Student: How does a nanobody grip a site where oily side chains and backbone groups lie among charged residues? The target is a bacterial DUF4160 domain-containing protein.

Target: MPRISMFFGIVVYMYYDDHKPPHFHASYEGLEAMFDFEGNLIKGFMLIRAQKLIKEWCSLHKKELKENWESARESKPLNWVEPLR

Starting nanobody: EVQLQESGGGLVQAGGSLRLSCAASGSTSSIKNTGWYRQAPGKQREVVAVILDNGRTDYVDSVKGRFTISRDNAKNTVYLQMNSLKPEDTAVYYCNVHLRRPGLDNEWGKGTLVTVSS

Structure prediction before any mutation:
């Protein structure tokens, strides 16, 4: 399960063999949730600060998230996405 | 299976109050954490308030001091008390429950509309 970013205690990762719709996973303080590339929570649970930071990060990196999703479907290496500052 | 029914939405003047309810039925012992989300016209859905299994609560900054999330376990109901309402609180409000089982499993309510007039 490759990590694709990390910021403010949030770890972001993407699975190679996941099904649609396109998404990534994030963990924070022992909690895990799935998010779409708009940063909307799909499944799981996440504290509000982490949800806000994830949504902000997605707004900056939506193209890179889509590229990683396509690379994962082709079993290609994923790229590190610039952390939120 | 868990089913959720929101209620309590409506039209209210700015400065007013509403109390939203999210009543759960079915396999309610599987509910771990609950959140209230809202989606304003033309905007993305955002988290408003959460209550964890251990009773911890948290709120988005824009509603702190005005909104209170609480839980009545006997009624399997989570509430959002919304005071000092502002026009910017106008949205469809949804409840979401996170379930106690392996994996990431949730149920969403259908939503209840809150309209705050100036």
């Amino acid at each position: 399960m490759p990590r694709i970013s990390m910021f403010f205690g949030i770890v972001v990762y993407m699975y190679y063999d996941d099904h649609k719709p396109p998404h990534f996973h994030a963990s924070y303080e022992g909690l895990e949730a799935m998010f779409d590339f708009e940063g909307n929570l799909i499944k799981g649970f996440m504290l509000i600060r982490a949800q806000k930071l994830i949504k902000e990060w997605c707004s900056l990196h939506k193209k890179e998230l889509k590229e990683n999703w396509e690379s994962a479907r082709e079993s290609k290496p994923l790229n590190w996405v610039e952390p939120l500052r | 299976e868990v089913q959720l029914q929101e209620s309590g939405g409506g039209l209210v003047q700015a400065g007013g109050s509403l109390r939203l309810s999210c009543a759960a039925s079915g396999s309610t012992s599987s509910i771990k954490n609950t959140g209230w989300y809202r989606q304003a016209p033309g905007k993305q859905r955002e988290v408003v308030a959460v209550i964890l299994d251990n009773g911890r609560t948290d709120y988005v900054d824009s509603v702190k001091g005005r909104f209170t999330i609480s839980r009545d376990n006997a009624k399997n109901t989570v509430y959002l008390q919304m005071n000092s309402l502002k026009p910017e609180d106008t949205a469809v409000y949804y409840c979401n429950v996170h379930l106690r089982r392996p994996g990431l499993d949730n149920e969403w309510g259908k939503g209840t509309l809150v309209t705050v007039s100036s």

Tutor: It has to cover nonpolar surface while finding partners for the polar groups it buries. Here a target loop carrying Lys43, Gly44, Phe45 and Leu47 leads into a helix bearing Ile48, Gln51 and Lys55. Numbering is sequential along each chain, not by an antibody scheme. Every structure and outcome we discuss is computed rather than measured.

Student: Each mutant builds on the best design so far, the incumbent. Binder His98, in CDR3, rests against target Gly44 and Phe45. Is H98E predicted to improve, impair or maintain binding?

Tutor: It is predicted to improve binding, and the mutant becomes the incumbent. Glu98 touches the same residues, so the contacts don't explain the gain.

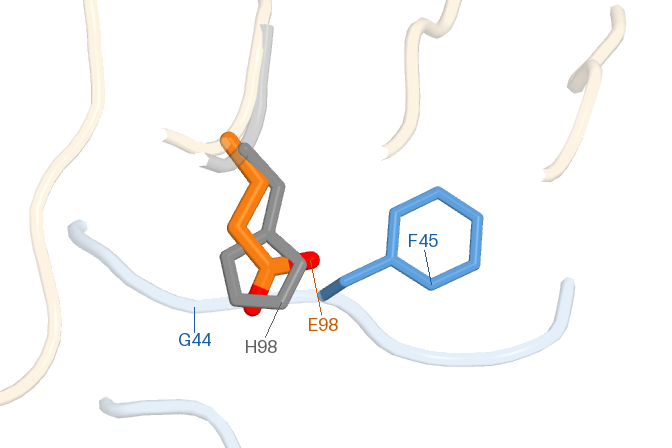
H98E beside target Gly44 and Phe45, with the old side chain gray, the new one orange and target residues blue. In every panel, a dashed line is a polar contact in that particular model; the text counts only contacts that most of the models share.

Student: Also in CDR3, Asn106 touches target Lys43 and hydrogen-bonds to the Gly44 backbone. How does changing both it and Glu98, with E98I and N106D, compare with the incumbent?

Tutor: It probably underperforms badly, and no reliable binding arrangement emerges. Aspartate lacks asparagine's side-chain hydrogen-bond donor, which may matter, but isoleucine could also be responsible.

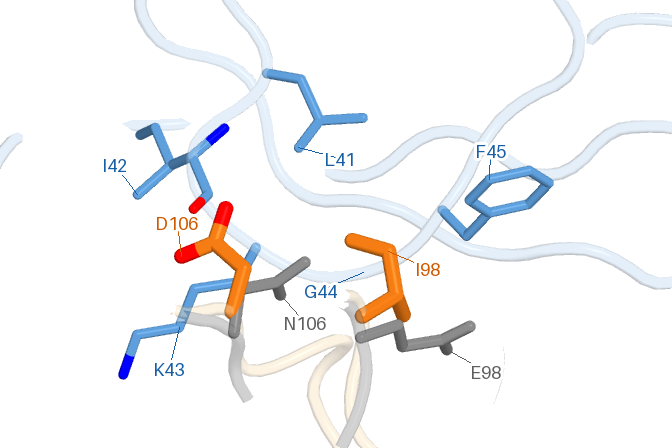
E98I and N106D overlaid on the earlier pose, near target Lys43, Gly44 and Phe45.

Student: In CDR2, Val50 contacts target Phe45 and Ile48, while Tyr59 only grazes Ile48. What do V50L and Y59K do to predicted affinity?

Tutor: Predicted affinity rises, and both mutations carry forward. Leu50 additionally reaches target Leu47, while Lys59 stays peripheral. Binder Asp58 now hydrogen-bonds to the Ile48 backbone, though binder Arg45 loses its bond to Lys55. Leucine's longer reach plausibly fills the oily patch better, but its effect isn't isolated.

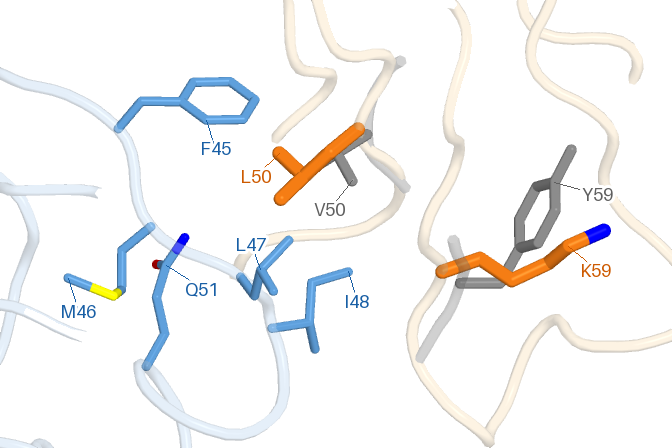
V50L and Y59K with target Phe45, Leu47 and Ile48.

Student: Lys59 skims target Ile48, and CDR3's Asp105 forms a salt bridge with target Lys43. Which is expected to bind more strongly, the incumbent or the mutant with K59R and D105E?

Tutor: Neither; they look equivalent in the predictions, so the incumbent stays. Arg59 remains marginal, and Glu105 makes no lasting contact. The salt bridge seems dispensable, perhaps because water competes for those charges.

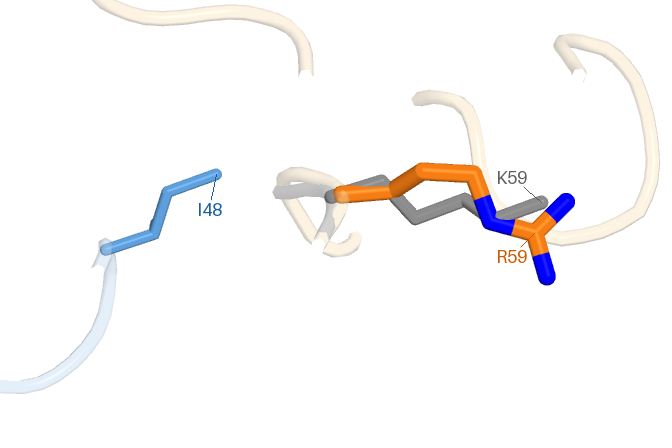
K59R beside target Ile48.

Student: CDR2's Leu52 lies against target Phe45, and Asp58 touches Ile48 and bonds to its backbone. What is your estimate for L52I with D58G?

Tutor: The pair is expected to impair binding severely, leaving the placement uncertain. Glycine removes the hydrogen-bonding side chain, and isoleucine branches closer to the backbone than leucine. Either could upset the fit.

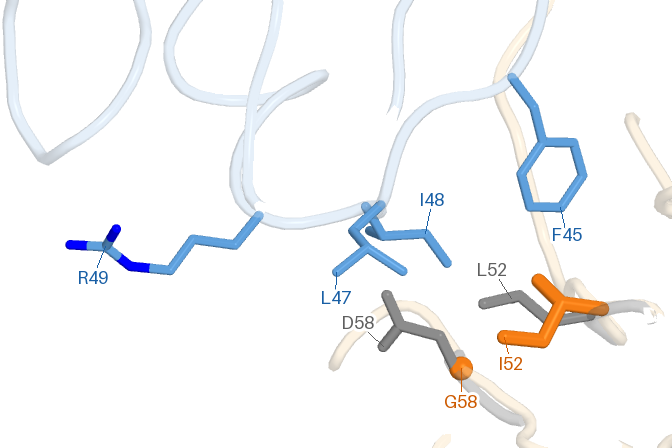
L52I and D58G overlaid on the earlier pose, near target Phe45, Leu47 and Ile48.

Student: Glu98 touches target Gly44 and Phe45, while CDR3's Leu104 spans target Glu32, Ala33, Met34, Lys43 and Gly44. How do E98A and L104T fare?

Tutor: The mutant probably underperforms the incumbent. Ala98 retains only Phe45, and Thr104 trades leucine's broad contact for a backbone-to-backbone hydrogen bond with Gly44. The shorter side chains presumably cover too little surface.

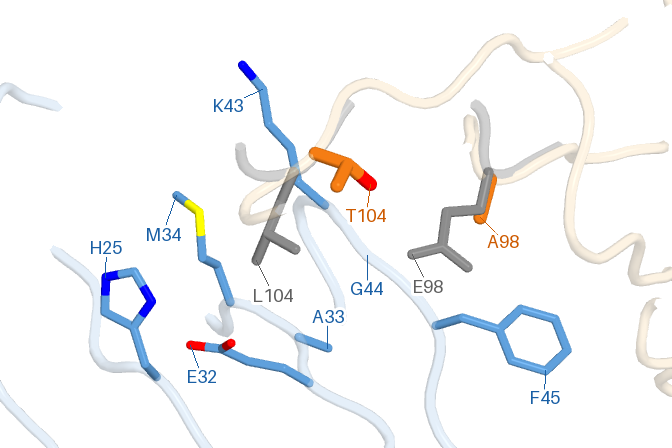
E98A and L104T with target Glu32, Met34, Lys43, Gly44 and Phe45.

Student: Gly35, in CDR1, makes only glancing contact with target Phe45. How does predicted affinity respond to G35Y?

Tutor: Predicted affinity falls sharply. Tyr35 meets Phe45 and hydrogen-bonds to target Gln51 and the Met46 backbone. However, binder Tyr37 and Val47 lose Gln51, and binder Gln44 loses its bond to Lys55. The ring seems to displace the framework's grip on the helix, so new contacts can carry a net cost.

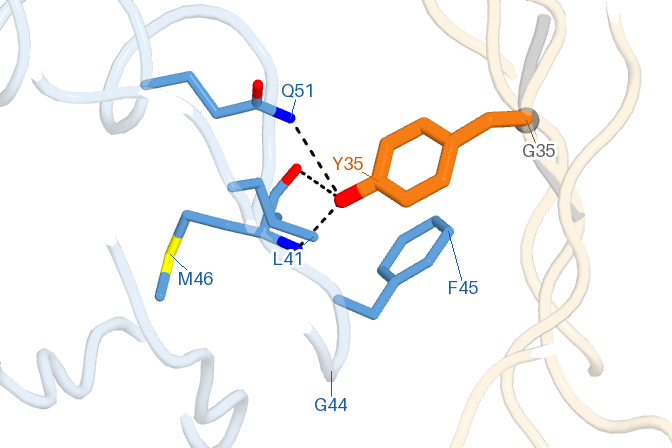
G35Y with target Phe45, Met46 and Gln51.

Student: Leu104 covers the target around Met34 and Lys43, and Asn106 bonds to the Gly44 backbone. How does the mutant with L104I and N106L rank?

Tutor: The incumbent is predicted to bind far more strongly. Neither new residue keeps a stable contact, and binder Tyr37 loses target Gln51, although binder Asp61 gains a salt bridge to target Lys52. Leucine cannot replace asparagine's hydrogen bond, and isoleucine's shape may fit poorly at 104.

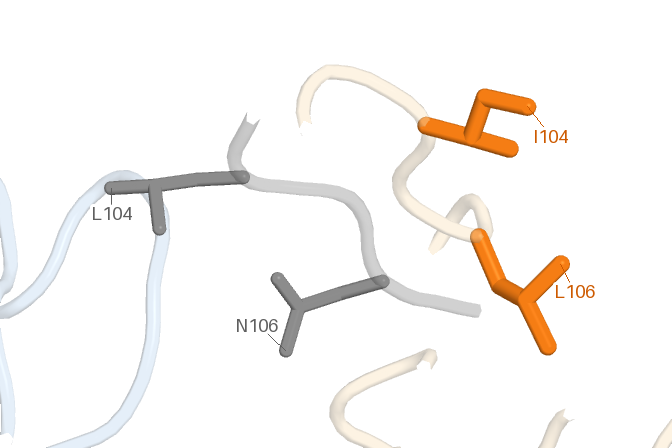
L104I and N106L, with the old binder overlaid on the new pose and no target residue near enough to draw.

Student: Back to Leu52, against target Phe45, and Asp58, bonded to the Ile48 backbone. Do L52F and D58Q help, hurt or change nothing?

Tutor: They are predicted to improve binding, and both join the incumbent. Phe52 and Gln58 keep those contacts, and each also reaches target Leu47. Binder Arg45 gains bonds to target Leu41 and Lys55, while binder Arg56 loses a salt bridge to Glu29. Larger side chains may cover the patch more fully, though the credit can't be divided.

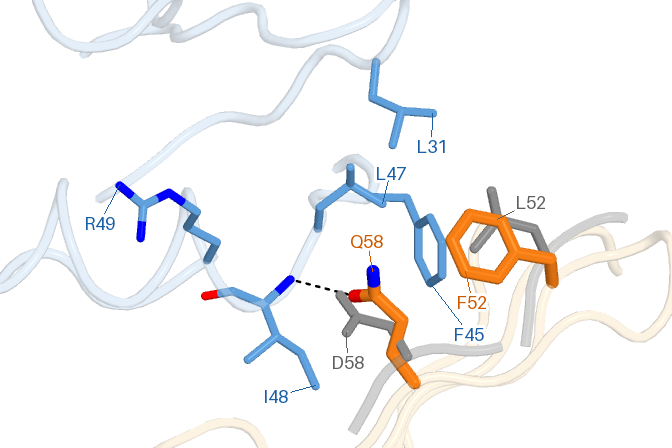
L52F and D58Q with target Phe45, Leu47 and Ile48.

Student: Leu50 contacts target Phe45, Leu47 and Ile48, and Lys59 brushes Ile48. How do L50V and K59P compare with the incumbent?

Tutor: They probably underperform by a wide margin, with no dependable docking. Valine gave a defined complex earlier, so I suspect proline, which lacks a backbone NH and can distort a strand. Shortening position 50 may contribute too.

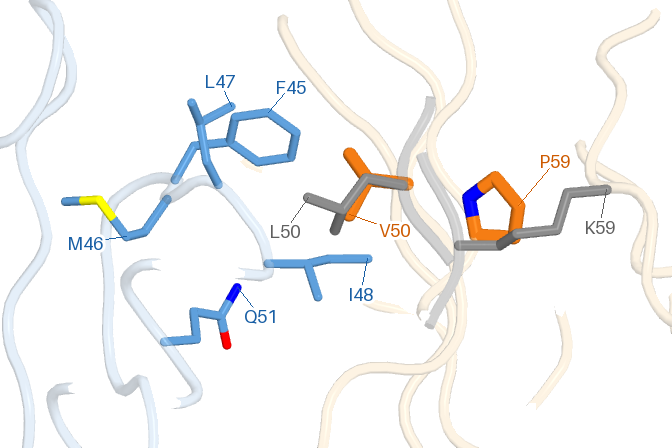
L50V and K59P overlaid on the earlier pose, near target Phe45, Leu47 and Ile48.

Student: Glu98 sits on target Gly44 and Phe45, and Leu104 on the surface around Met34. What happens to predicted affinity with E98D and L104E?

Tutor: Predicted affinity drops steeply. Asp98 holds only Phe45, Glu104 finds no consistent partner, and binder Tyr37 loses target Gln51. A salt bridge from binder Asp105 to Lys43 doesn't compensate. A carboxylate may be unwelcome where leucine lay, particularly near target Glu32.

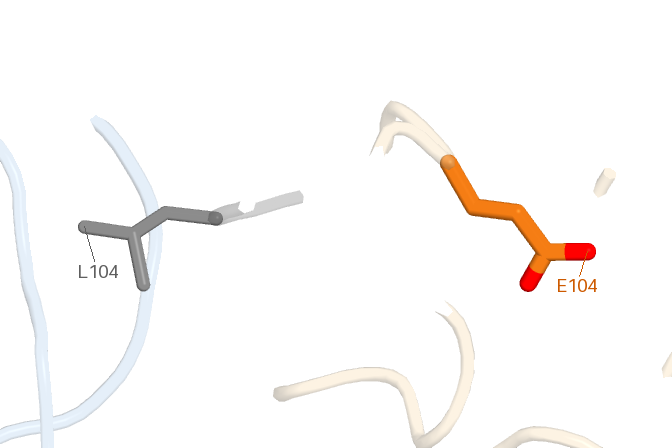
L104E, with the old binder overlaid on the new pose and no target residue near enough to draw.

Student: Leu50 nestles among target Phe45, Leu47 and Ile48. Which is predicted to be stronger, L50F alone or the incumbent?

Tutor: The incumbent appears much stronger in the predictions, and the mutant has no convincing bound position. Phenylalanine is hydrophobic too, so its wider, rigid ring is the likely problem.

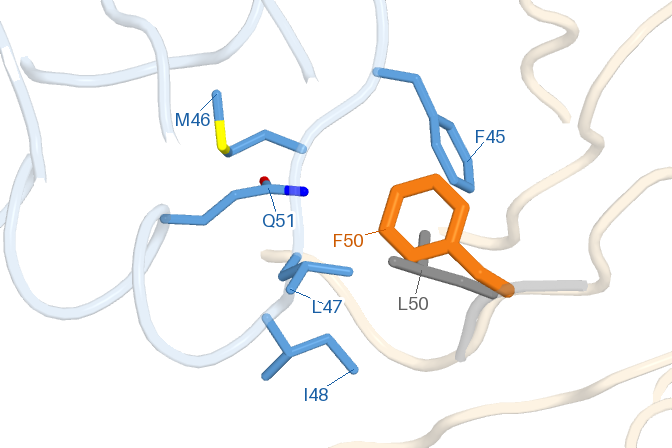
L50F overlaid on the earlier pose, near target Phe45, Leu47 and Ile48.

Student: With Leu50 still on that patch, and CDR3's Asn96 just skirting target Gly44, what do you expect from L50H and N96D?

Tutor: They are expected to impair binding greatly, and the nanobody shifts. His50 touches Phe45 and bonds to the Gly44 backbone but leaves Leu47 and Ile48. Asp96 forms a salt bridge with target Lys43, and binder Tyr37 moves from Gln51 to Gly44. The new polar bonds apparently don't repay the lost packing.

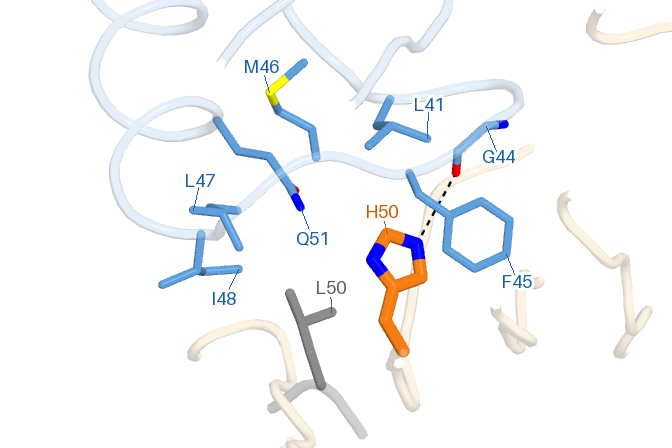
L50H with target Gly44, Phe45, Leu47 and Ile48.

Student: How does L50Y, replacing that same leucine against target Phe45, Leu47 and Ile48, measure up?

Tutor: It probably falls far short of the incumbent, and its orientation is unresolved. As with phenylalanine, the ring may not fit, and the hydroxyl would need a partner in oily surroundings.

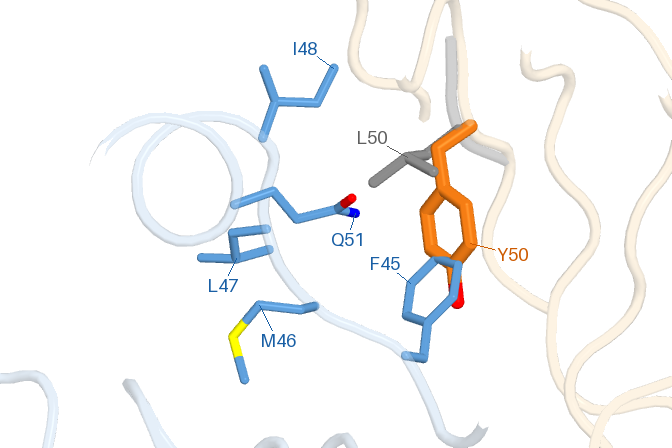
L50Y overlaid on the earlier pose, near target Phe45, Leu47 and Ile48.

Student: CDR1's Asn33 leans on target Phe45, and Asn96 lightly touches Gly44. Where do N33Q and N96D take predicted affinity?

Tutor: Predicted affinity falls a long way, with no trustworthy complex. Glutamine may crowd Phe45, or aspartate may bring an awkward charge. Both mutants containing N96D fare poorly, but neither tests it alone.

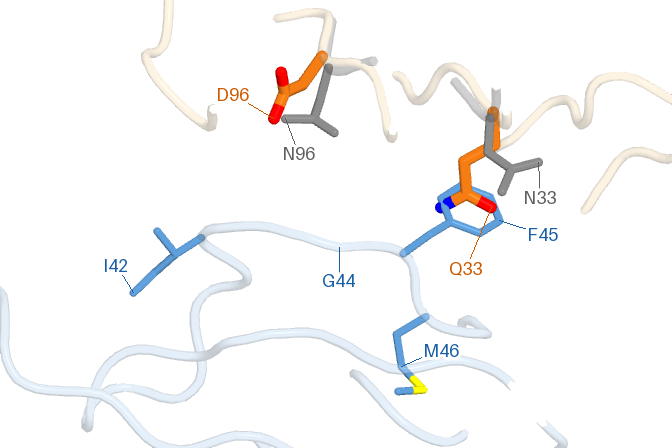
N33Q and N96D overlaid on the earlier pose, near target Gly44 and Phe45.

Student: Asn96 sits at the fringe of target Gly44, and Glu98 contacts Gly44 and Phe45. How do N96L and E98F rank against the incumbent?

Tutor: The incumbent is predicted to bind more strongly. Phe98 keeps glutamate's contacts, and Leu96 only brushes target Leu41, Gly44 and Phe45. Binder Trp108 slips off Leu41 and binder Gln44 off Glu38, so the added bulk may disturb the framework's seating.

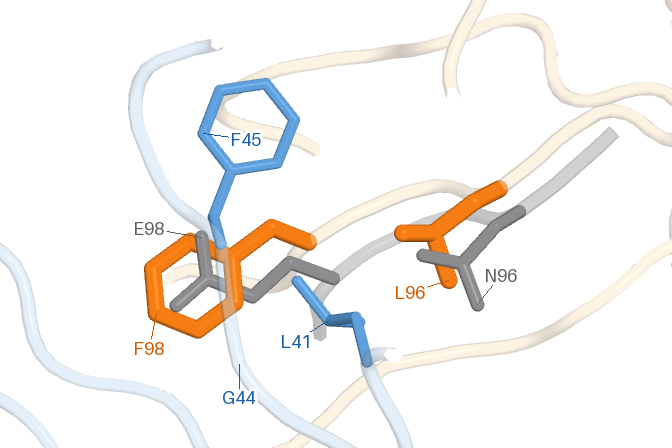
N96L and E98F with target Leu41, Gly44 and Phe45.

Student: Which design comes out best overall?

Tutor: The one carrying H98E, V50L, Y59K, L52F and D58Q. It is predicted to bind far better than the start, with a confidently modelled interface.

Its sequence: EVQLQESGGGLVQAGGSLRLSCAASGSTSSIKNTGWYRQAPGKQREVVALIFDNGRTQKVDSVKGRFTISRDNAKNTVYLQMNSLKPEDTAVYYCNVELRRPGLDNEWGKGTLVTVSS

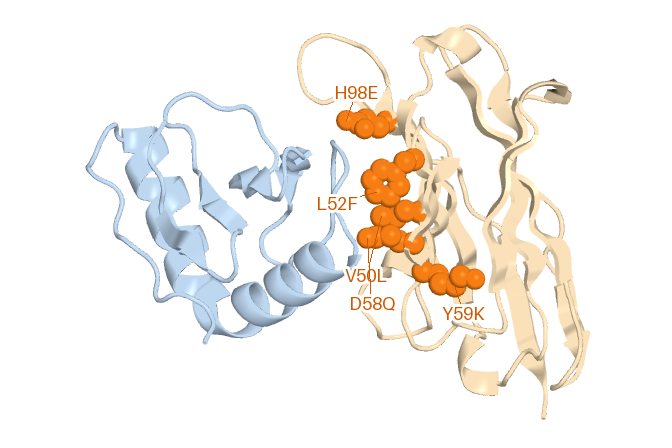
The whole final complex, with the target pale blue, the binder pale orange and side chains that differ from the start as orange spheres.

Student: So what does this target want from a binder?

Tutor: The predictions favor fitted coverage of target Phe45, Leu47 and Ile48 by CDR2: leucine at 50, with phenylalanine at 52 and a glutamine at 58 that bonds to the Ile48 backbone. Binder Asn33 flanks Phe45, and position 35 does better as glycine than as tyrosine.

In CDR3, they favor glutamate at 98, leucine at 104 over the Met34 surface, and asparagine at 106 bonding to the Gly44 backbone, though the evidence for the latter two comes from paired mutations. The framework completes the modelled grip: binder Tyr37 and Val47 hold target Gln51, Gln44 bonds to Glu38 and Asn40, Arg45 to Leu41 and Lys55, and Trp108 meets Leu41 and Ile42. Binder positions 59 and 105 appear to tolerate conservative swaps.

The predictions disfavor rings at 50 and cast suspicion on proline at 59, aspartate at 96, and shorter or charged residues at 104. Avoid trading close packing or the framework's hold on Gln51 for an extra salt bridge or hydrogen bond.